Student: The target is a bacterial carboxymuconolactone decarboxylase-like domain-containing protein.

Target sequence: MGEQTALNQKRMELLKKFRSAAPDFMAAEFGVLQKVYSEGALAVKVKRLMSLAIALRAGCINCILSQTQYALDAGATREEILETIEVVVAMSGTTGIAESLRVIEYLDEQGKL

Starting nanobody: QVQLVESGGGLVQAGDSLRLSCAASGRTFPPYYEGWFRQALGKEREFVAVINGNDGKTYYTDSVKGRFTISRDNAKNTVYLQMNSLKPEDTAVYYCARGYEVVPNPEVLVRYMDYWGQGTQVTVSS

Predicted starting complex, target first:
């Protein structure tokens, strides 16, 4: 199992533990996610690519990995993910490249690079 | 903590019907998806039928469309799978599951289901 894939699996395990530890709080947060990631003026795919860009700008490892996978699940192509990275680099420069190497490794691990 | 208990499996003949039940207990809130998955011997677990908790829409894998019906009894906190016109290829362990990840389609749900039942065997002889 690749390093980034293993980190993402650990994130999912810990998220289940968090839900069990704080069910009422996590239910409230879950309500926000259900509203945001439904079809609306923007397709869910577009919202997930926006979320990936935000995660890359923030440098959040767990967020970068989860939003990459959620974008793939929503039908994002390799090309759409790479163009999302290009937007991040335009706004962030070399830091955007550096953070995006995690996406490159994750895609390579999945056979999608 | 949520507990899911399946019932209603068994051995039947091709063409027969079965109704599976999944009772949820423990402290719960409505899931994003809940429903039924199956695993045939030597195969990966696959989605069968699910209900979206947000809008009530139902989804079925292609091989069961028109034969299986998922439904929910909110008062009993129970989800059902009515399986009609059963075929030998429907033979599998059937699992109910609940997931709280917001994902766009049922094909990825196996990865995202948080709680699983113990499974109930359905065997369809020819």
């Amino acid at each position: 199992m690749g390093e980034q894939t293993a980190l993402n699996q650990k994130r999912m395990e810990l998220l289940k533990k968090f839900r069990s530890a704080a069910p009422d709080f996590m239910a409230a947060e879950f309500g926000v996610l259900q509203k945001v990631y439904s079809e609306g003026a923007l397709a869910v795919k577009v919202k997930r690519l926006m979320s990936l860009a935000i995660a890359l700008r923030a440098g959040c490892i767990n967020c970068i990995l989860s939003q990459t996978q959620y974008a793939l699940d929503a039908g994002a192509t390799r090309e759409e993910i790479l163009e999302t990275i290009e937007v991040v680099v335009a706004m962030s420069g070399t830091t955007g490249i550096a953070e995006s190497l995690r996406v490159i490794e994750y895609l390579d691990e999945q056979g999608k690079l | 903590q949520v507990q899911l208990v399946e019932s209603g499996g068994g051995l039947v003949q091709a063409g027969d019907s079965l109704r599976l039940s999944c009772a949820a207990s423990g402290r719960t809130f409505p899931p994003y998806y809940e429903g039924w998955f199956r695993q045939a011997l030597g195969k990966e677990r696959e989605f069968v039928a699910v209900i979206n908790g947000n809008d009530g829409k139902t989804y079925y894998t292609d091989s069961v469309k028109g034969r299986f019906t998922i439904s929910r009894d909110n008062a009993k906190n129970t989800v059902y799978l009515q399986m009609n016109s059963l075929k030998p290829e429907d033979t599998a362990v059937y699992y109910c599951a609940r997931g709280y990840e917001v994902v766009p389609n049922p094909e990825v749900l196996v990865r995202y289901m948080d709680y699983w039942g113990q499974g109930t065997q359905v065997t369809v002889s020819s």

Tutor: Every structure and binding outcome here comes from computation, not measurement.

Student: Numbering each chain sequentially, what does p.Arg27Leu + p.Val102Tyr do to the nanobody?

Tutor: Predicted affinity decreases, so the starting design remains the template. In CDR3, Val102 lies against target Phe30, Leu33, Gln34 and Tyr37, with a backbone hydrogen bond to Arg48. Tyrosine keeps only Tyr37 of these and reaches Val44, and the pose shifts. The ring may be too bulky, but CDR1 residue 27 also loses target Pro23, so either mutation could be responsible.

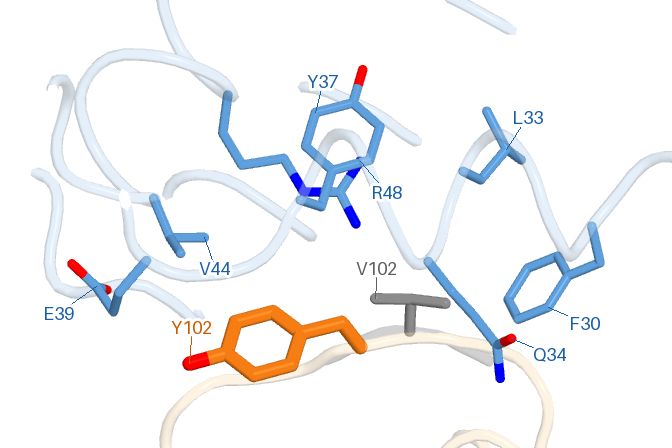
Close-up of p.Val102Tyr with target Phe30, Leu33, Gln34, Tyr37, Val44 and Arg48, the old side chain gray, the new one orange and the target blue. Here and below, any dashes link polar atoms that lie close in one sampled model; the description keeps to bonds found in a majority of the models.

Student: What about p.Asp114Glu in CDR3?

Tutor: Predicted binding is stronger, and this becomes the template. Glutamate preserves the salt bridge to target Arg19 and the contact with Lys16, while also resting against Arg19. Its backbone takes over from binder Met113 in hydrogen bonding to Lys16, and binder Tyr115 now meets that lysine. The extra methylene probably suits the reach to these long, basic side chains.

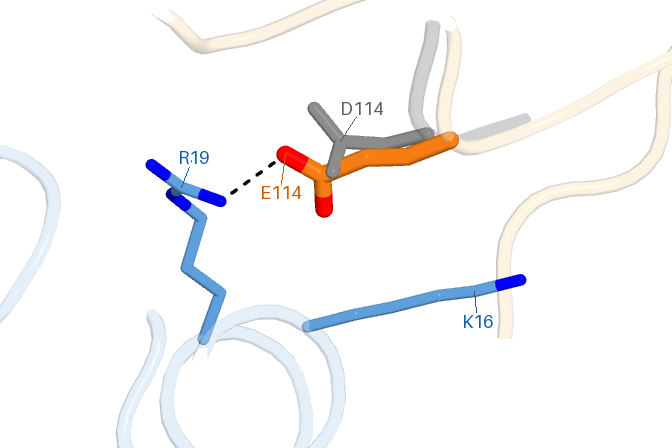
Close-up of p.Asp114Glu with target Lys16 and Arg19.

Student: And p.Val108Tyr?

Tutor: It is a poorer predicted binder than the template. Either side chain at this CDR3 position touches target Asp73, so the ring finds no new partner. The contacts don't explain the decline.

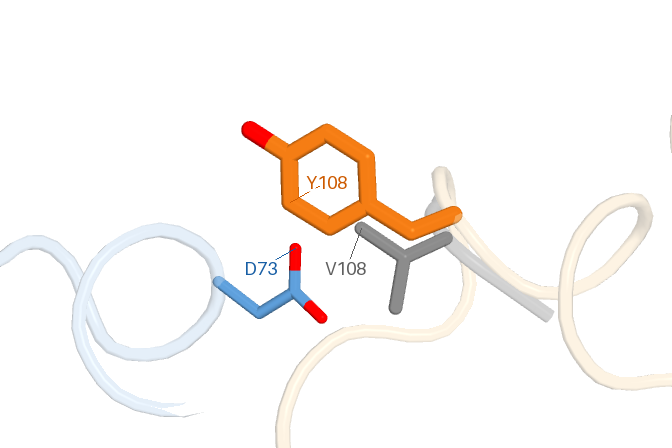
Close-up of p.Val108Tyr with target Asp73.

Student: How does p.Tyr100Trp + p.Pro104Thr fare?

Tutor: Predicted affinity increases, and both CDR3 mutations join the template. Tryptophan offers a broader ring to the same target residues, Arg19 and Phe30, while threonine largely withdraws from the target, giving up proline's contacts with Asp73 and Ala74. Binder Glu101 gains a salt bridge to target Arg11 and a contact with Leu15, and binder Val103 reaches Asp73. The loop may settle more favorably, but neither mutation can be credited alone.

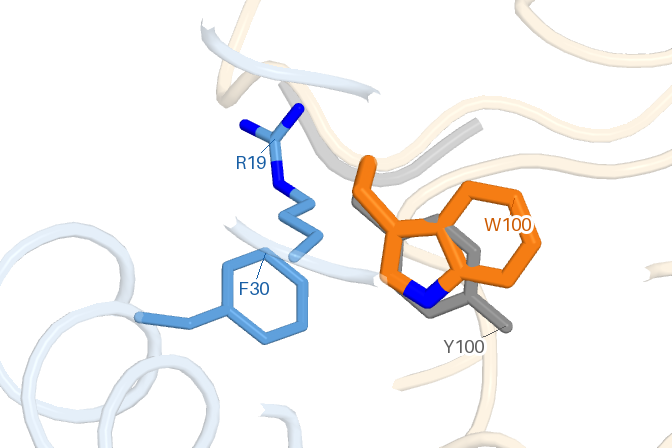
Close-up of p.Tyr100Trp with target Arg19 and Phe30.

Student: What happens with p.Tyr112Trp?

Tutor: Predicted binding is weaker. Tyr112 in CDR3 nestles against target Met12, Tyr70 and Asp73 and hydrogen bonds to Asp73. Tryptophan keeps a hydrogen bond there, but its packing moves from Asp73 to Gln69. Binder Val103 and Asn105 also lose Asp73, suggesting that the larger ring unsettles its neighbors.

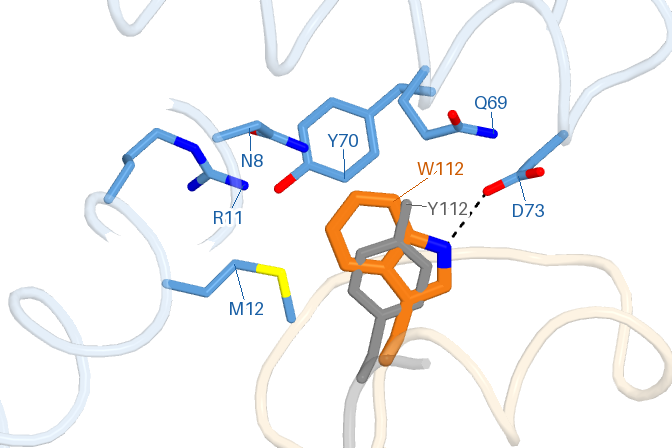
Close-up of p.Tyr112Trp with target Met12, Gln69, Tyr70 and Asp73.

Student: And p.Glu101Leu + p.Asn105Gln?

Tutor: Predicted affinity decreases sharply. Leucine still touches target Tyr70, but cannot reproduce glutamate's hydrogen bond to it or the salt bridge to Arg11. Gln105 loses asparagine's hydrogen bond to the target's Asp73 backbone, and binder Val102 loses its bond to Arg48. Stripping out these polar links plausibly loosens CDR3, though each mutation's share is unknown.

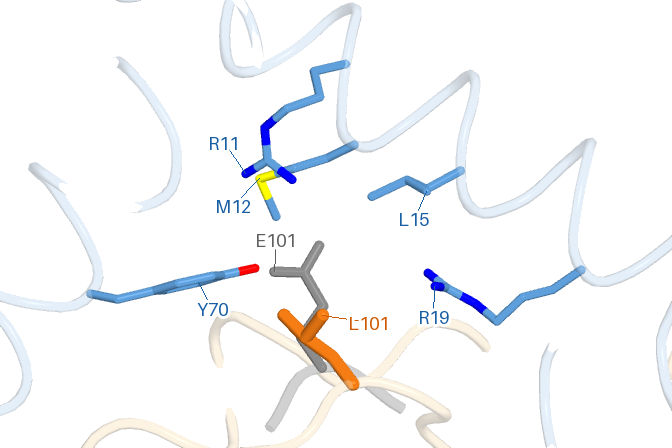
Close-up of p.Glu101Leu with target Arg11, Leu15, Arg19 and Tyr70.

Student: What does p.Trp100Tyr + p.Arg111Gly give?

Tutor: Predicted binding is essentially unchanged, and the template stays. Tyrosine still meets target Arg19 and Phe30, though the backbone hydrogen bond to Arg19 goes. Glycine at 111 in CDR3 forfeits the salt bridge to target Asp73. Neither tryptophan nor that bridge seems essential, unless the two mutations offset each other.

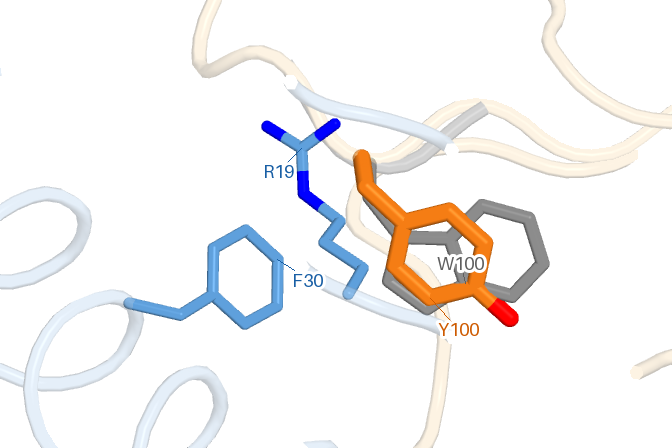
Close-up of p.Trp100Tyr with target Arg19 and Phe30.

Student: What about p.Val102Gly?

Tutor: This is a much poorer predicted binder. The backbone bond to target Arg48 survives, but valine's contacts with Phe30, Leu33 and Gln34 vanish, and binder Phe29 and Trp100 lose Phe30 too. Valine appears to fill a largely nonpolar patch and support the rings around it.

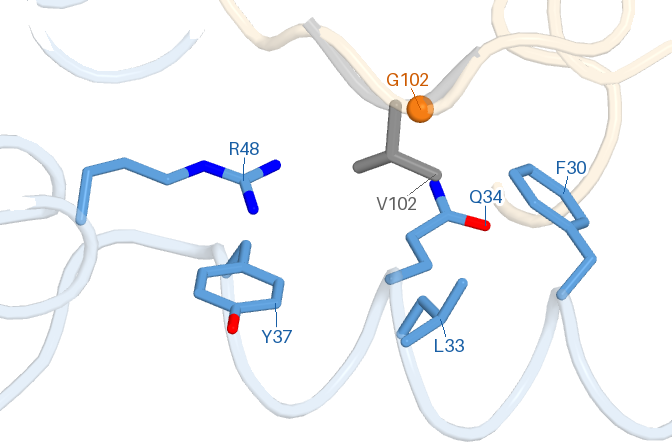
Close-up of p.Val102Gly with target Phe30, Leu33, Gln34 and Arg48.

Student: How does this round go, with p.Arg27Ser + p.Phe29Tyr in CDR1?

Tutor: Predicted binding is stronger, so both mutations are carried forward. Residue 27 has no persistent target partner before or after. Tyr29 covers target Pro23, Met26, Ala27 and Phe30 as phenylalanine does, but no longer touches Arg19. An aromatic ring suits this hydrophobic stretch of helix, yet the contacts reveal neither the source of the gain nor which mutation supplies it.

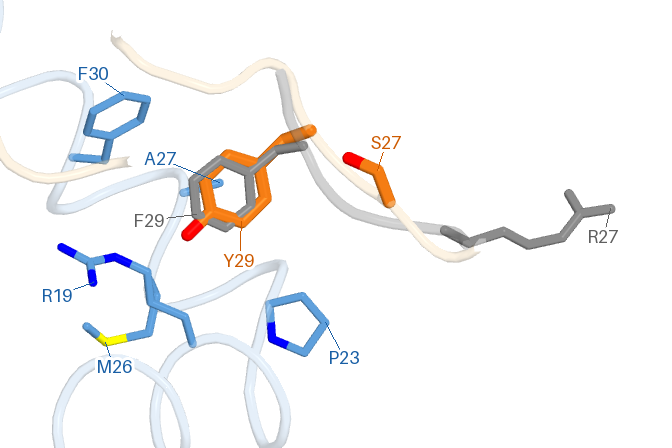
Close-up of p.Arg27Ser + p.Phe29Tyr with target Arg19, Pro23, Met26, Ala27 and Phe30.

Student: And p.Tyr32Val + p.Glu101Asp?

Tutor: There is a large decrease in predicted affinity. Tyr32 in CDR1 leans on target Phe30 and Gln34, which valine only grazes. Asp101 keeps the hydrogen bond to target Tyr70, but pairs with Arg19 instead of Arg11 and loses Leu15. Lost reach at either position could account for it.

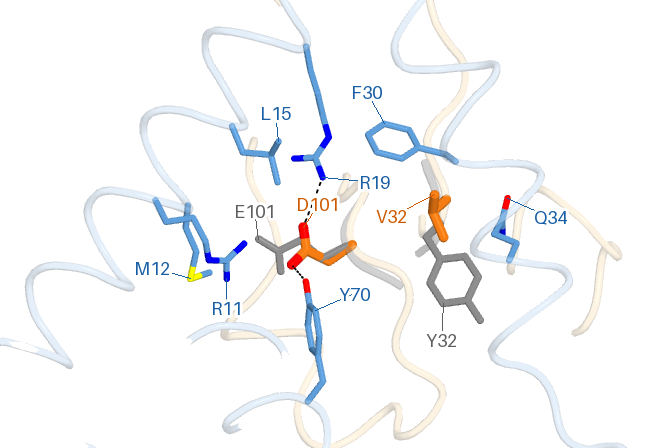
Close-up of p.Tyr32Val + p.Glu101Asp with target Arg11, Leu15, Arg19, Phe30, Gln34 and Tyr70.

Student: What does p.Val102Asn do?

Tutor: Predicted binding is far weaker. Asparagine adds a hydrogen bond to target Arg48 and still touches Leu33, but loses Phe30 and Gln34. The polar bond apparently cannot replace valine's packing. Together with glycine, and less cleanly tyrosine, this points to a site for a compact hydrophobic side chain.

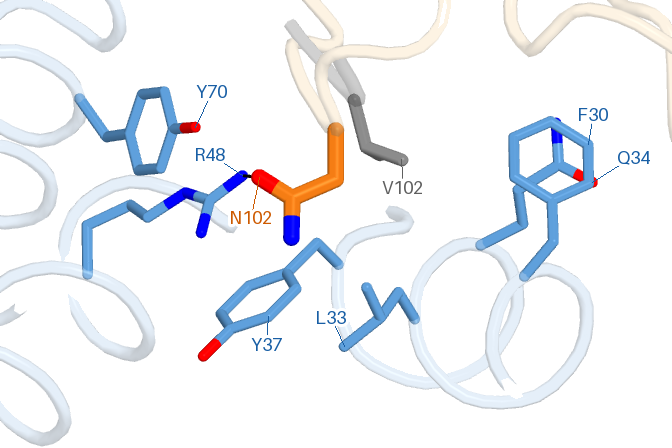
Close-up of p.Val102Asn with target Phe30, Leu33, Gln34 and Arg48.

Student: What about p.Tyr112Phe + p.Tyr115Asn?

Tutor: The pair makes a much poorer predicted binder, with a placement too uncertain to read contacts from. Phenylalanine lacks the hydroxyl that Tyr112 offers target Asp73, and asparagine removes the ring that Tyr115 lays against target Lys16. Either loss might matter.

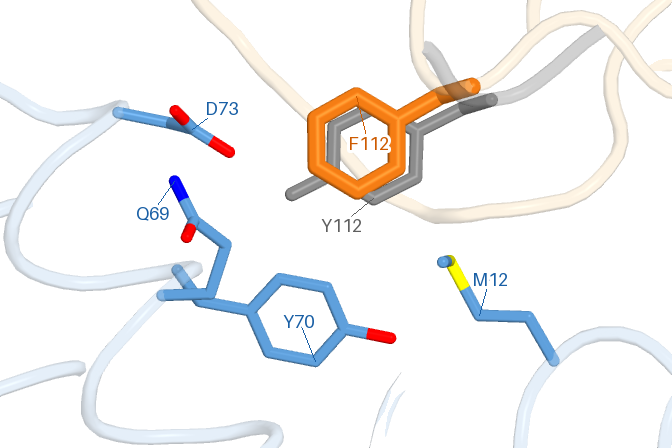
Close-up of p.Tyr112Phe with target Met12, Gln69, Tyr70 and Asp73.

Student: And p.Tyr115Glu alone?

Tutor: Predicted affinity decreases steeply. An acid might be expected to pair with target Lys16, but glutamate at this end of CDR3 forms no lasting contact. Tyrosine probably works by laying its flat face along the lysine's hydrocarbon stem.

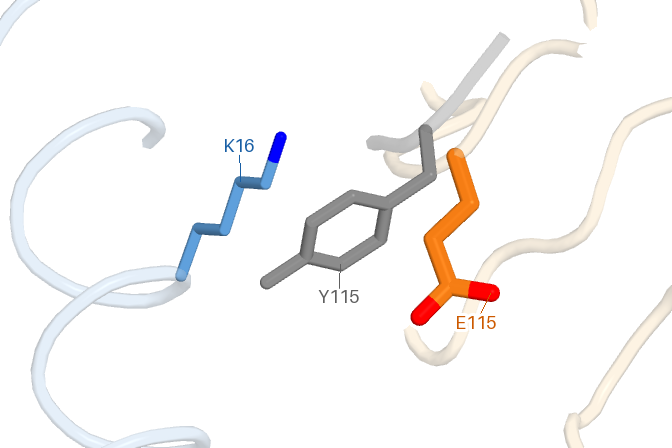
Close-up of p.Tyr115Glu with target Lys16.

Student: How does p.Arg111Lys + p.Tyr112Lys turn out?

Tutor: Predicted binding is much weaker, and no reliable binding arrangement emerges. In the template, both residues engage target Asp73, and Tyr112 also covers Met12 and Tyr70. Since a design with Gly111 holds level, losing the tyrosine is the likelier cause, though this round doesn't isolate it.

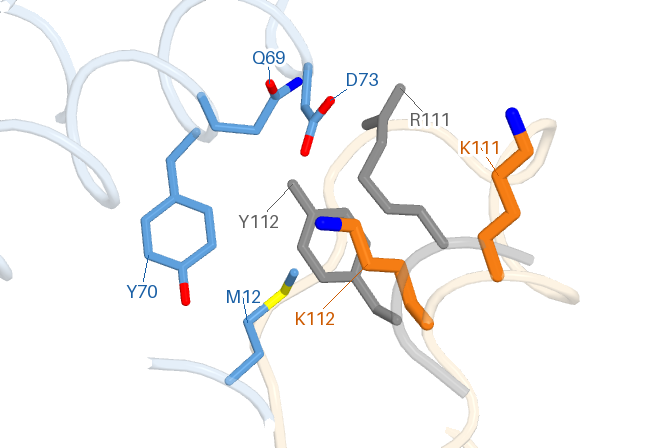
Close-up of p.Arg111Lys + p.Tyr112Lys with target Met12, Gln69, Tyr70 and Asp73.

Student: What about p.Tyr29His + p.Tyr32Leu?

Tutor: Predicted affinity decreases. His29 retains target Pro23 and Ala27 and picks up Asp24, but loses Met26 and Phe30. Leu32 keeps Phe30 but loses Gln34. These smaller side chains cover less of the helical surface, which may be the cost of one or both.

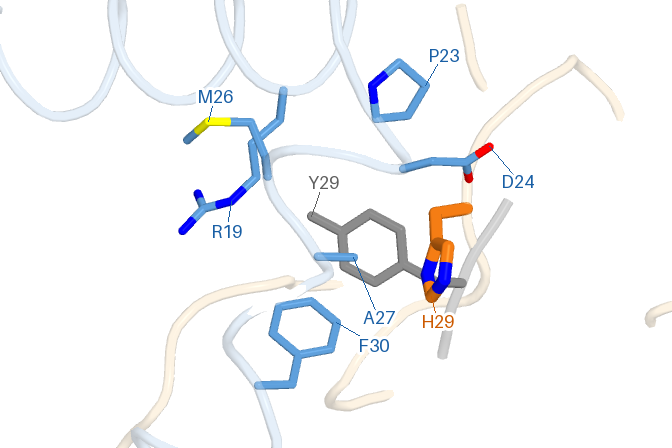
Close-up of p.Tyr29His with target Pro23, Asp24, Met26, Ala27 and Phe30.

Student: And p.Tyr115Ile?

Tutor: It is a poorer predicted binder, though by less than the glutamate variant. Isoleucine also fails to stay against target Lys16, suggesting that hydrophobicity alone cannot stand in for tyrosine's shape and reach.

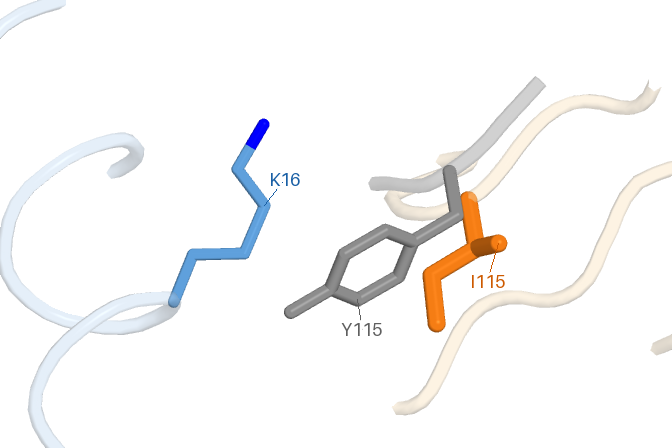
Close-up of p.Tyr115Ile with target Lys16.

Student: Which design comes out best overall?

Tutor: The template carrying p.Arg27Ser + p.Phe29Tyr + p.Tyr100Trp + p.Pro104Thr + p.Asp114Glu. Its predicted binding is far stronger than the starting nanobody's, and its interface is modelled with confidence.

Final sequence: QVQLVESGGGLVQAGDSLRLSCAASGSTYPPYYEGWFRQALGKEREFVAVINGNDGKTYYTDSVKGRFTISRDNAKNTVYLQMNSLKPEDTAVYYCARGWEVVTNPEVLVRYMEYWGQGTQVTVSS

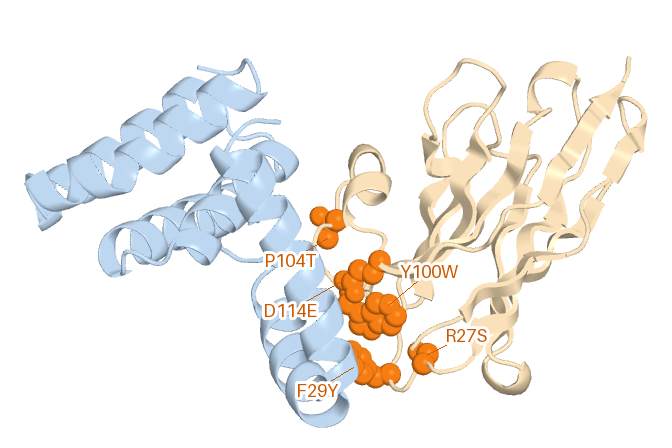
The whole final complex, with the target pale blue, the binder pale orange and side chains that differ from the start as orange spheres.

Student: So what does this target want from a binder?

Tutor: The predictions favor an interface led by CDR3 and supported by CDR1. Around target Phe30, they favor compact, hydrophobic valine at binder position 102, with aromatics at 29, 32 and 100. For the target's basic residues, they favor glutamate at 114, beside Lys16 and Arg19, and tyrosine at 115 against Lys16. They also favor tyrosine at 112 for target Met12, Tyr70 and Asp73, and glutamate at 101 for Arg11 and Tyr70. The evidence for 29, 32, 100 and 101 comes only from paired mutations.

They disfavor glycine or asparagine at 102, larger rings at 108 and 112, and replacing the ring at 115. An added hydrogen bond or a complementary charge is not predicted to make up for lost packing at the positions where it is tried.